Client: What is the target, and where does the binder sit?

Consultant: It is an aldehyde dehydrogenase family protein from Dankookia rubra, possibly just one domain of it. The site is largely helical, with adjoining loops. All structures and binding outcomes here come from computation rather than measurement.

Client: The target sequence is: MTSTDTELLELCAAWRQAVDRFIPIADRLAGMLDRDWSAADRVLNKEVEGEVFGLERRIFDTEAATLAGLKAKAGVLDYMDTAMGVSPNSEYAASLVTDIVALGAAW

The starting nanobody is: QVQLVESGGGLVQPGGSLRLSCAASRSISKSAYIGWYRQAPGKERESVASHRRDGKIEYADSVKGRFTISRDNAKNTVYLQMNSLKPEDTAVYYCTTFNYRDNKRSWGQGTQVTVSS

In silico complex, binder last:
């Protein structure tokens, strides 16, 4: 039973990198009133935020076929909460649950 | 959405003290920024004190040594202890947070602080 989640694992890794780039940008801007944000800062913040959201959608539209894939998707949800204080939406949670049910207890 | 409710404002004489509280409707432990701003009539809203996610605390120069920000994550509450109050501290004080997901600052309704003899 050789299964691969290569694309999913790559998406999760890219998401983590995008989030880790985004957090310090957001932290700096959070300490400034909106009027003090430069145009370049606004563009940069929006681009990185868009990358993060885009990767999240791709991750949770991708079925996990292995335990490693399940752990990676669960890790994304966990990091949303622990690193950003963001509760995952019900669609993302349901995606993981569906994958778990499909894989069963074969592990 | 985080909802923020300030309390503890009032009328106090110069040299007095007040403690402001800000109750949040959700966890604030991972917010990028939690802090206090103030706005006097006819003036722009200005930062007073902030508490960042990494534990860094910053104060406006005008309040350093007199004001102390703190928080109680278990109660989702942030505090501003204001000592040695001066007439120029008279303002509406606002609690604020910054939300990573919405890239949007949330504000409370404000609490009035009046320092006068």
């Amino acid at each position: 039973m050789t299964s691969t989640d290569t694309e999913l694992l790559e998406l999760c890794a890219a998401w983590r990198q995008a989030v880790d780039r985004f957090i310090p940008i957001a932290d700096r801007l959070a300490g400034m009133l909106d009027r003090d944000w430069s145009a370049a800062d606004r563009v940069l913040n929006k681009e990185v935020e868009g990358e993060v959201f885009g990767l999240e959608r791709r991750i949770f539209d991708t079925e996990a076929a292995t335990l490693a894939g399940l752990k990676a998707k669960a890790g994304v949800l966990d990091y949303m909460d622990t690193a950003m204080g963001v509760s995952p939406n019900s669609e993302y949670a349901a995606s993981l649950v569906t994958d778990i049910v499909a894989l069963g207890a074969a592990w | 959405q985080v909802q923020l409710v300030e309390s503890g404002g009032g009328l106090v004489q110069p040299g007095g003290s007040l403690r402001l509280s800000c109750a949040a409707s959700r966890s604030i432990s991972k917010s990028a920024y939690i802090g206090w701003y103030r706005q006097a009539p006819g003036k722009e809203r200005e930062s007073v004190a902030s508490h960042r996610r990494d534990g860094k605390i910053e104060y406006a120069d005008s309040v350093k040594g007199r004001f102390t920000i703190s928080r109680d994550n278990a109660k989702n509450t942030v505090y501003l202890q204001m000592n040695s109050l001066k007439p120029e501290d008279t303002a509406v004080y606002y609690c604020t947070t910054f939300n990573y997901r919405d890239n949007k600052r949330s504000w409370g309704q404000g609490t009035q602080v009046t320092v006068s003899s």

How do they meet?

Consultant: Numbering each chain sequentially, the binder's CDR3 supplies much of the contact. Its F98 and Y100 lie against a helix and nearby target residues, while its R101 pairs with target E56. CDR1, CDR2 and the framework also touch the target.

Client: Does Y to F at position 33, in CDR1, favour binding or disfavour it?

Consultant: Neither, the prediction suggests. Either ring rests against target A30 and G31, so the hydroxyl seems dispensable in this setting. The starting design remains the current lead.

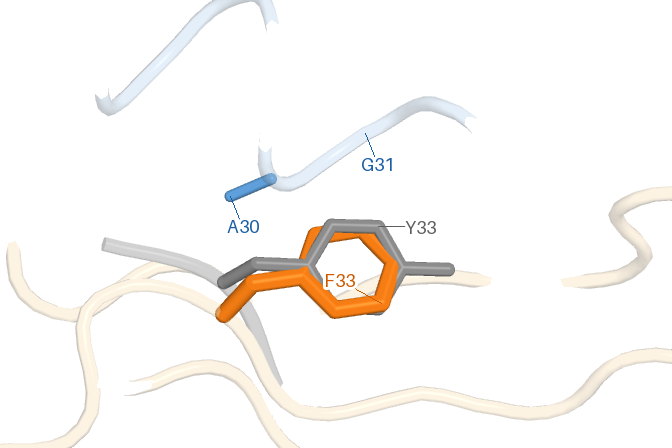
Y to F at position 33 beside target A30 and G31, with the old side chain gray, the new one orange and target residues blue. Here and below, any dashes link polar atoms that lie close in one sampled model; only those that persist from model to model count as bonds in the text.

Client: Would R to S at position 52, in CDR2, be a step backward?

Consultant: No, in the model it is more like standing still. R52 hydrogen-bonds to the backbone of target D27, whereas serine finds no lasting partner. Meanwhile CDR1 trades K30's contact with target G85 for one from S29 and gains bonds to the target backbone at D81 and T82, perhaps compensating. R52 stays.

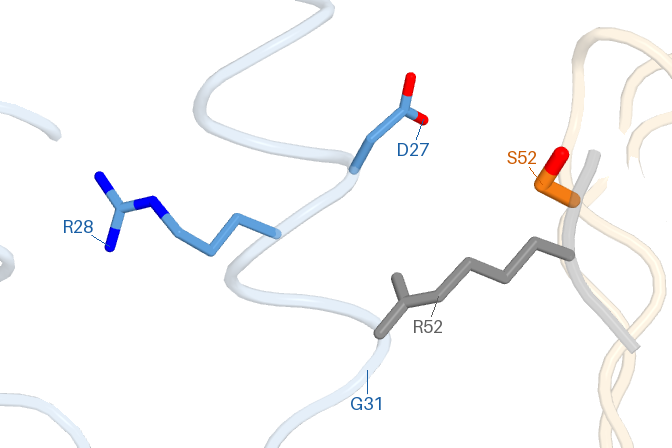
R to S at position 52, with target D27, R28 and G31.

Client: If we swap S to N at position 31, in CDR1, do we lose affinity?

Consultant: No, we are predicted to gain it. Serine has no stable contact, but the longer asparagine reaches the backbone of target D81 with a hydrogen bond. Binder S29 also bonds to D81 and replaces K30 against target G85, while binder Y33 leaves target G31 and bonds to the backbone of A30. Better anchoring of CDR1 may explain the gain. This candidate becomes the current lead.

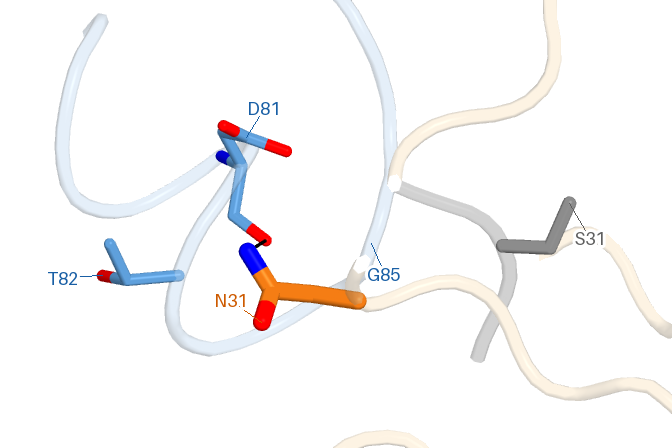
S to N at position 31, with the old binder laid onto the new pose near target D81, T82 and G85.

Client: Does binding get worse or better with F to I at position 98, in CDR3?

Consultant: Much worse, by the prediction. In the current lead, the ring spans target A26, L29, A30 and W37, while isoleucine reaches only A30. Binder N103 picks up W37, but a smaller, branched side chain apparently cannot cover this nonpolar patch. F98 stays.

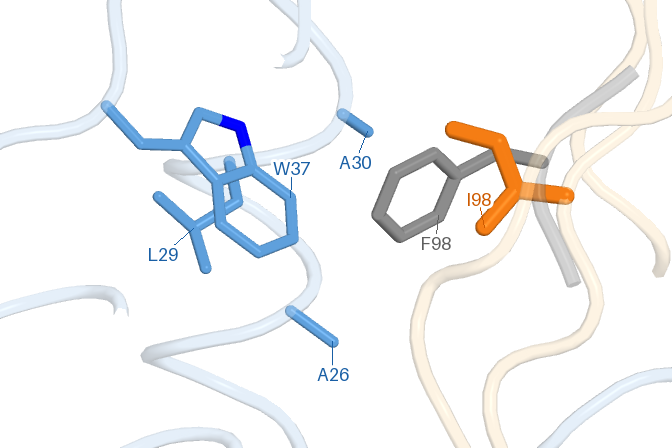
F to I at position 98, with target A26, L29, A30 and W37.

Client: How is the thermodynamic favourability of binding affected by N to L at position 103, in CDR3?

Consultant: It is computed to go up. Asparagine hydrogen-bonds to target N45, whereas leucine nestles against F22, A26, W37 and N45. Burying nonpolar surface probably outweighs the lost bond, even though binder F98 lets go of target A26 and binder R45 of target L33. L103 joins N31 in the current lead.

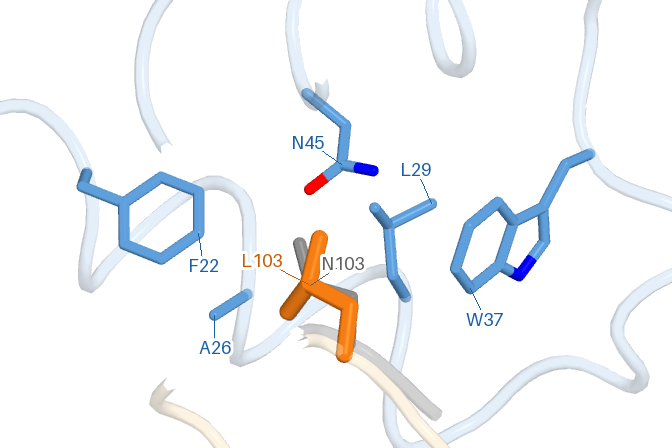
N to L at position 103, with target F22, A26, L29, W37 and N45.

Client: Do F to M at position 98 and R to F at position 101, together in CDR3, favour binding or disfavour it?

Consultant: They strongly disfavour it in the model. Methionine keeps target A30 but loses L29 and W37. F101 lies against target V52, F53, E56, M84 and V86, but gives up arginine's salt bridge to E56 and hydrogen bond to Y92. Binder D102 also comes near the like-charged target E49, though binder R105 gains a salt bridge to D34. The blame cannot be divided between the swaps, and neither is kept.

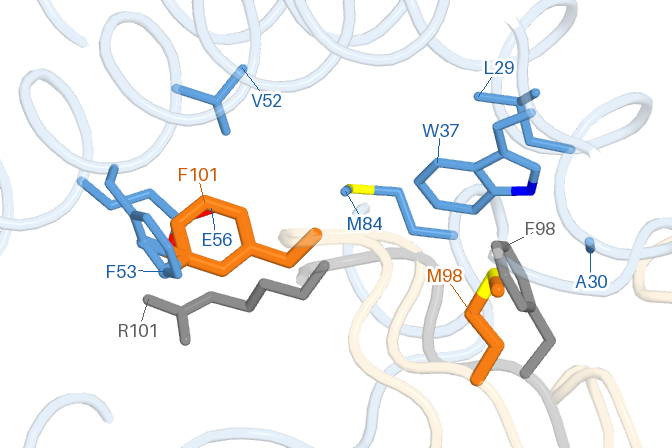
F to M at position 98 and R to F at position 101, with target L29, A30, W37, F53 and E56.

Client: Would D to T at position 102 with L to Y at position 103 be a step backward?

Consultant: No, a predicted step forward. Binder D102 grazes target E49 and F53, and threonine only brushes N45 and F53, but the swap removes a negative charge near a glutamate. Y103 gives up leucine's contacts with target W37 and N45, settles against A26, L29, L44 and V48, and hydrogen-bonds to the backbone of F22. Binder F98 regains target A26, and binder R105 adds bonds to D34 and the L29 backbone. Either swap could be responsible, and both enter the current lead.

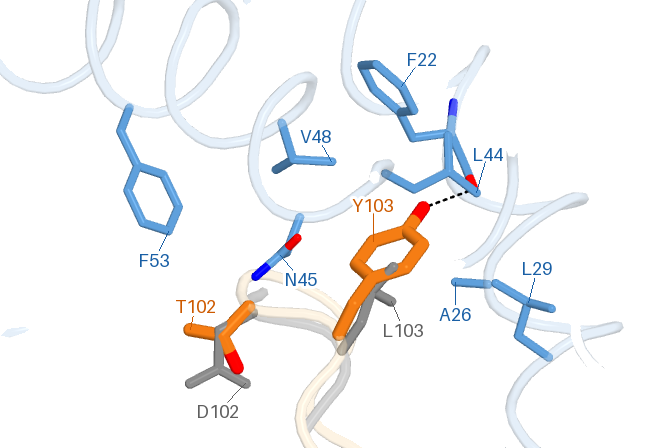
D to T at position 102 and L to Y at position 103, with target F22, A26, L29, L44, V48 and F53.

Client: If we swap R to W at position 52, do we lose affinity?

Consultant: No, predicted affinity holds. Tryptophan replaces the bond to target D27's backbone with packing against D27, A30 and G31, while binder Y33 loses its bond to A30. The exchange looks about even, so the current lead stands.

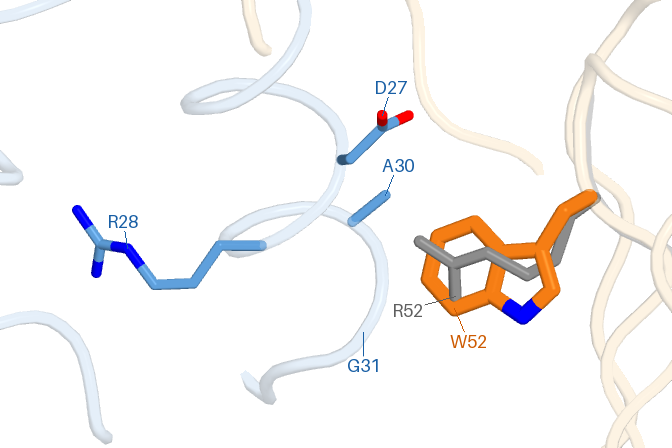
R to W at position 52, with target D27, R28, A30 and G31.

Client: Is binding worse or better with Y to W at position 100, in CDR3?

Consultant: Far worse, according to the model. Tyrosine touches target A26, D27, A30 and M84 and hydrogen-bonds to D27. Tryptophan keeps A26 and M84 and reaches F22 and I23, but abandons D27 and A30. Despite some new contacts elsewhere, its bulk seems to unsettle its neighbours: binder F98 loses target L29, and binder Y103 loses its bond to F22. Y100 stays.

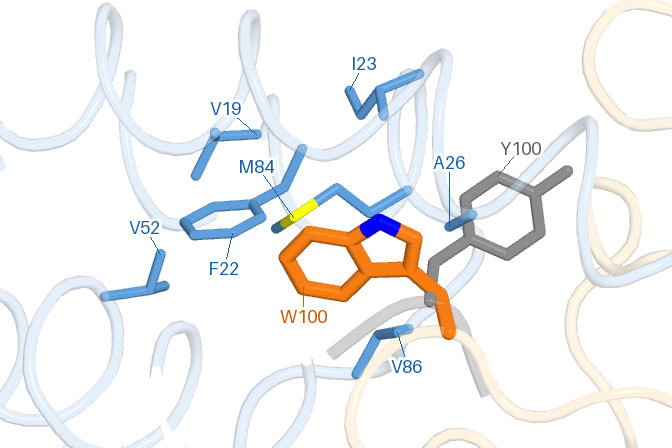
Y to W at position 100, with target F22, I23, A26 and M84.

Client: With Y103 now in place, how does F to I at position 98 affect the favourability of binding?

Consultant: The computed favourability drops sharply. Isoleucine holds target A30 and W37 this time, but misses A26 and L29. The broad ring appears necessary in this setting too, and is retained.

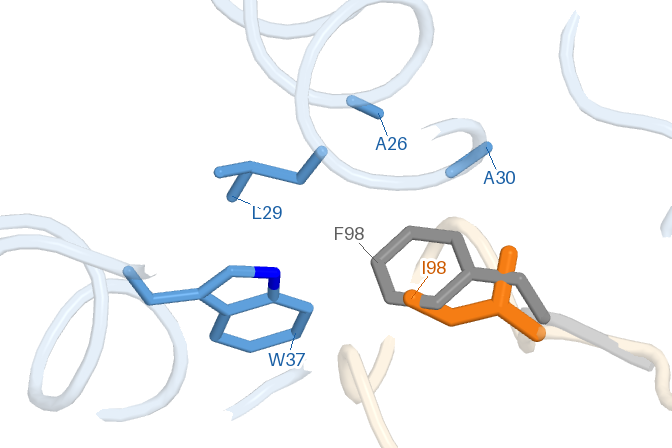
F to I at position 98, with target A26, L29, A30 and W37.

Client: Does R to Y at position 101 favour binding or disfavour it?

Consultant: Neither, it seems from the model. Tyrosine preserves the packing on target F53, M84 and V86 and replaces the salt bridge to E56 with a hydrogen bond, so a positive charge looks optional. Binder R53 gains target A83, while binder Y100 loses A30 and Y103 its bond to F22. The current lead keeps R101.

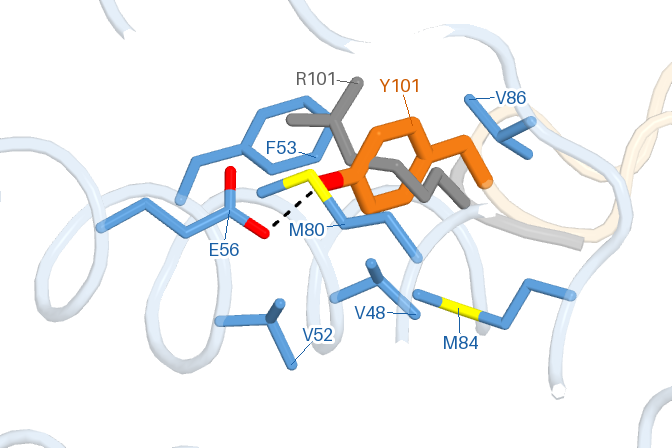
R to Y at position 101, with target F53, E56, M84 and V86.

Client: Would R to Y at position 52 plus Y to W at position 100 be a step backward?

Consultant: Yes, predicted binding worsens greatly. Y52 rests on target G31 instead of bonding to D27, W100 retains only A26 and M84, and binder Y33 loses its bond to A30. Since W100 alone is so damaging, it is the likelier cause. Neither swap is adopted.

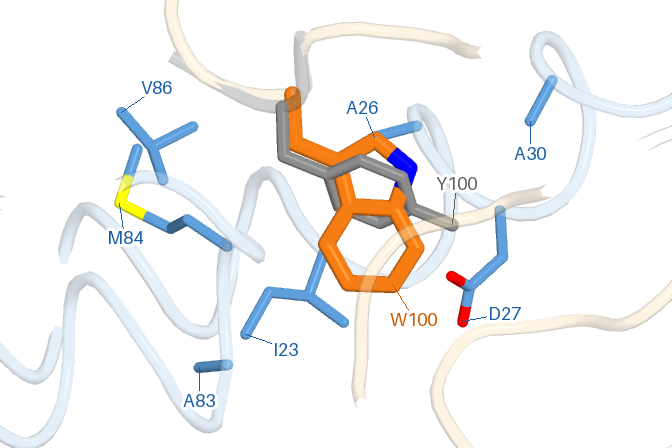
Y to W at position 100, with target A26, D27, A30 and M84.

Client: If we swap R to G at position 52, do we lose affinity?

Consultant: No, it is expected to stay about level. Glycine has no side chain to bond to target D27, and nothing visibly compensates. Together with serine and tryptophan, this suggests that position 52 contributes little. The current lead is unchanged.

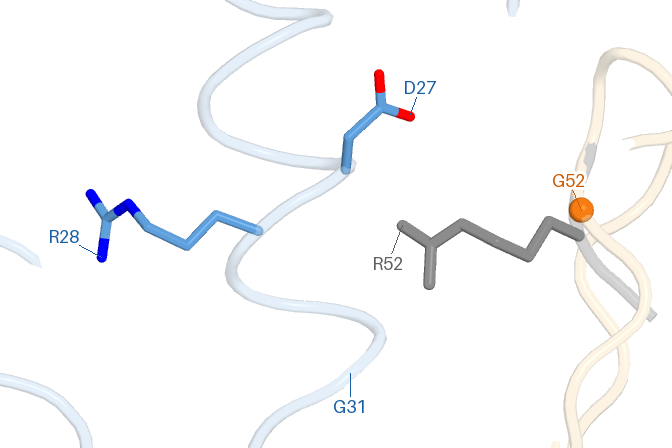
R to G at position 52, with target D27, R28 and G31.

Client: Does binding get worse or better with Y to F at position 100?

Consultant: Worse, going by the prediction. Phenylalanine keeps the packing on target A26, D27, A30 and M84 but has no hydroxyl to bond to D27. That points to the bond itself being valuable, so tyrosine stays.

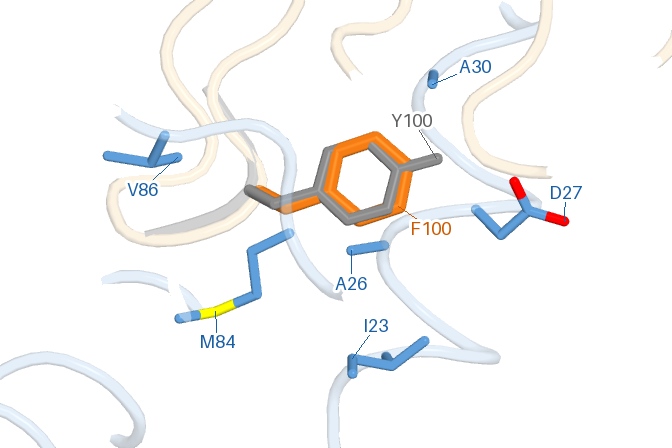
Y to F at position 100, with target A26, D27, A30 and M84.

Client: How is the favourability of binding affected by Y to H at position 103?

Consultant: It goes down in the model. Histidine keeps target L29 and V48 and bonds to N45, but loses A26, L44 and the bond to F22's backbone. Binder R101's added packing on target E56 does not make up for it. The smaller, more polar ring probably fills this hydrophobic pocket less well, and Y103 remains.

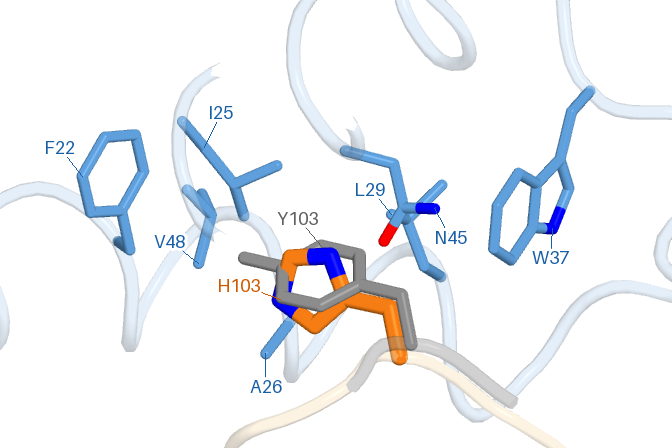
Y to H at position 103, with target F22, A26, L29, N45 and V48.

Client: Does F to H at position 98 favour binding or disfavour it?

Consultant: It is predicted to disfavour it heavily. The candidate yields no reliable bound arrangement, so its contacts cannot explain the result. A polar ring may simply be ill suited to target A26, L29, A30 and W37. F98 is kept.

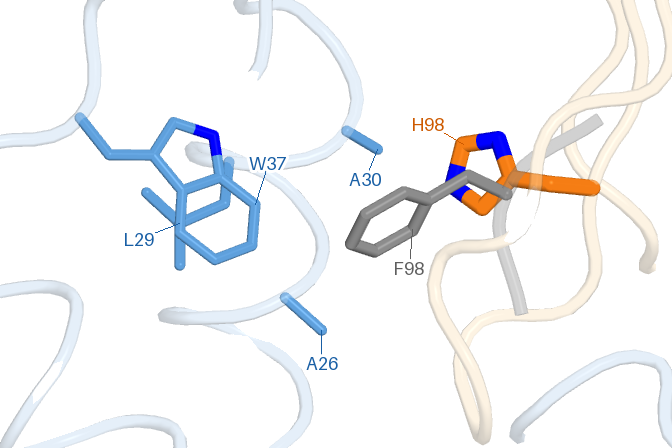
F to H at position 98, with target A26, L29, A30 and W37.

Client: Which design is best overall?

Consultant: The one carrying S to N at position 31, D to T at position 102 and N to Y at position 103. It is predicted to bind far better than the start, with a confidently modelled interface.

Its sequence is: QVQLVESGGGLVQPGGSLRLSCAASRSISKNAYIGWYRQAPGKERESVASHRRDGKIEYADSVKGRFTISRDNAKNTVYLQMNSLKPEDTAVYYCTTFNYRTYKRSWGQGTQVTVSS

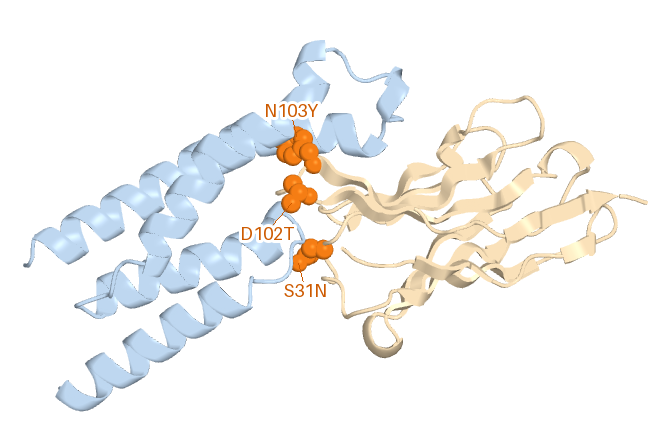
The whole final complex, with the target pale blue, the binder pale orange and side chains that differ from the start as orange spheres.

Client: What does this target want from a binder?

Consultant: The predictions favour an aromatic CDR3 core: phenylalanine at 98 across target A26, L29, A30 and W37, tyrosine at 100 bonding to D27, and tyrosine at 103 combining hydrophobic packing with a bond to F22's backbone. They also favour asparagine at 31 to reach target D81. Threonine at 102 is supported only alongside Y103.

Position 101 accepts arginine or tyrosine, both able to pack on target F53 and bond to E56, and position 52 tolerates very different sizes. The predictions argue against isoleucine or histidine at 98, tryptophan or phenylalanine at 100, and smaller polar side chains at 103.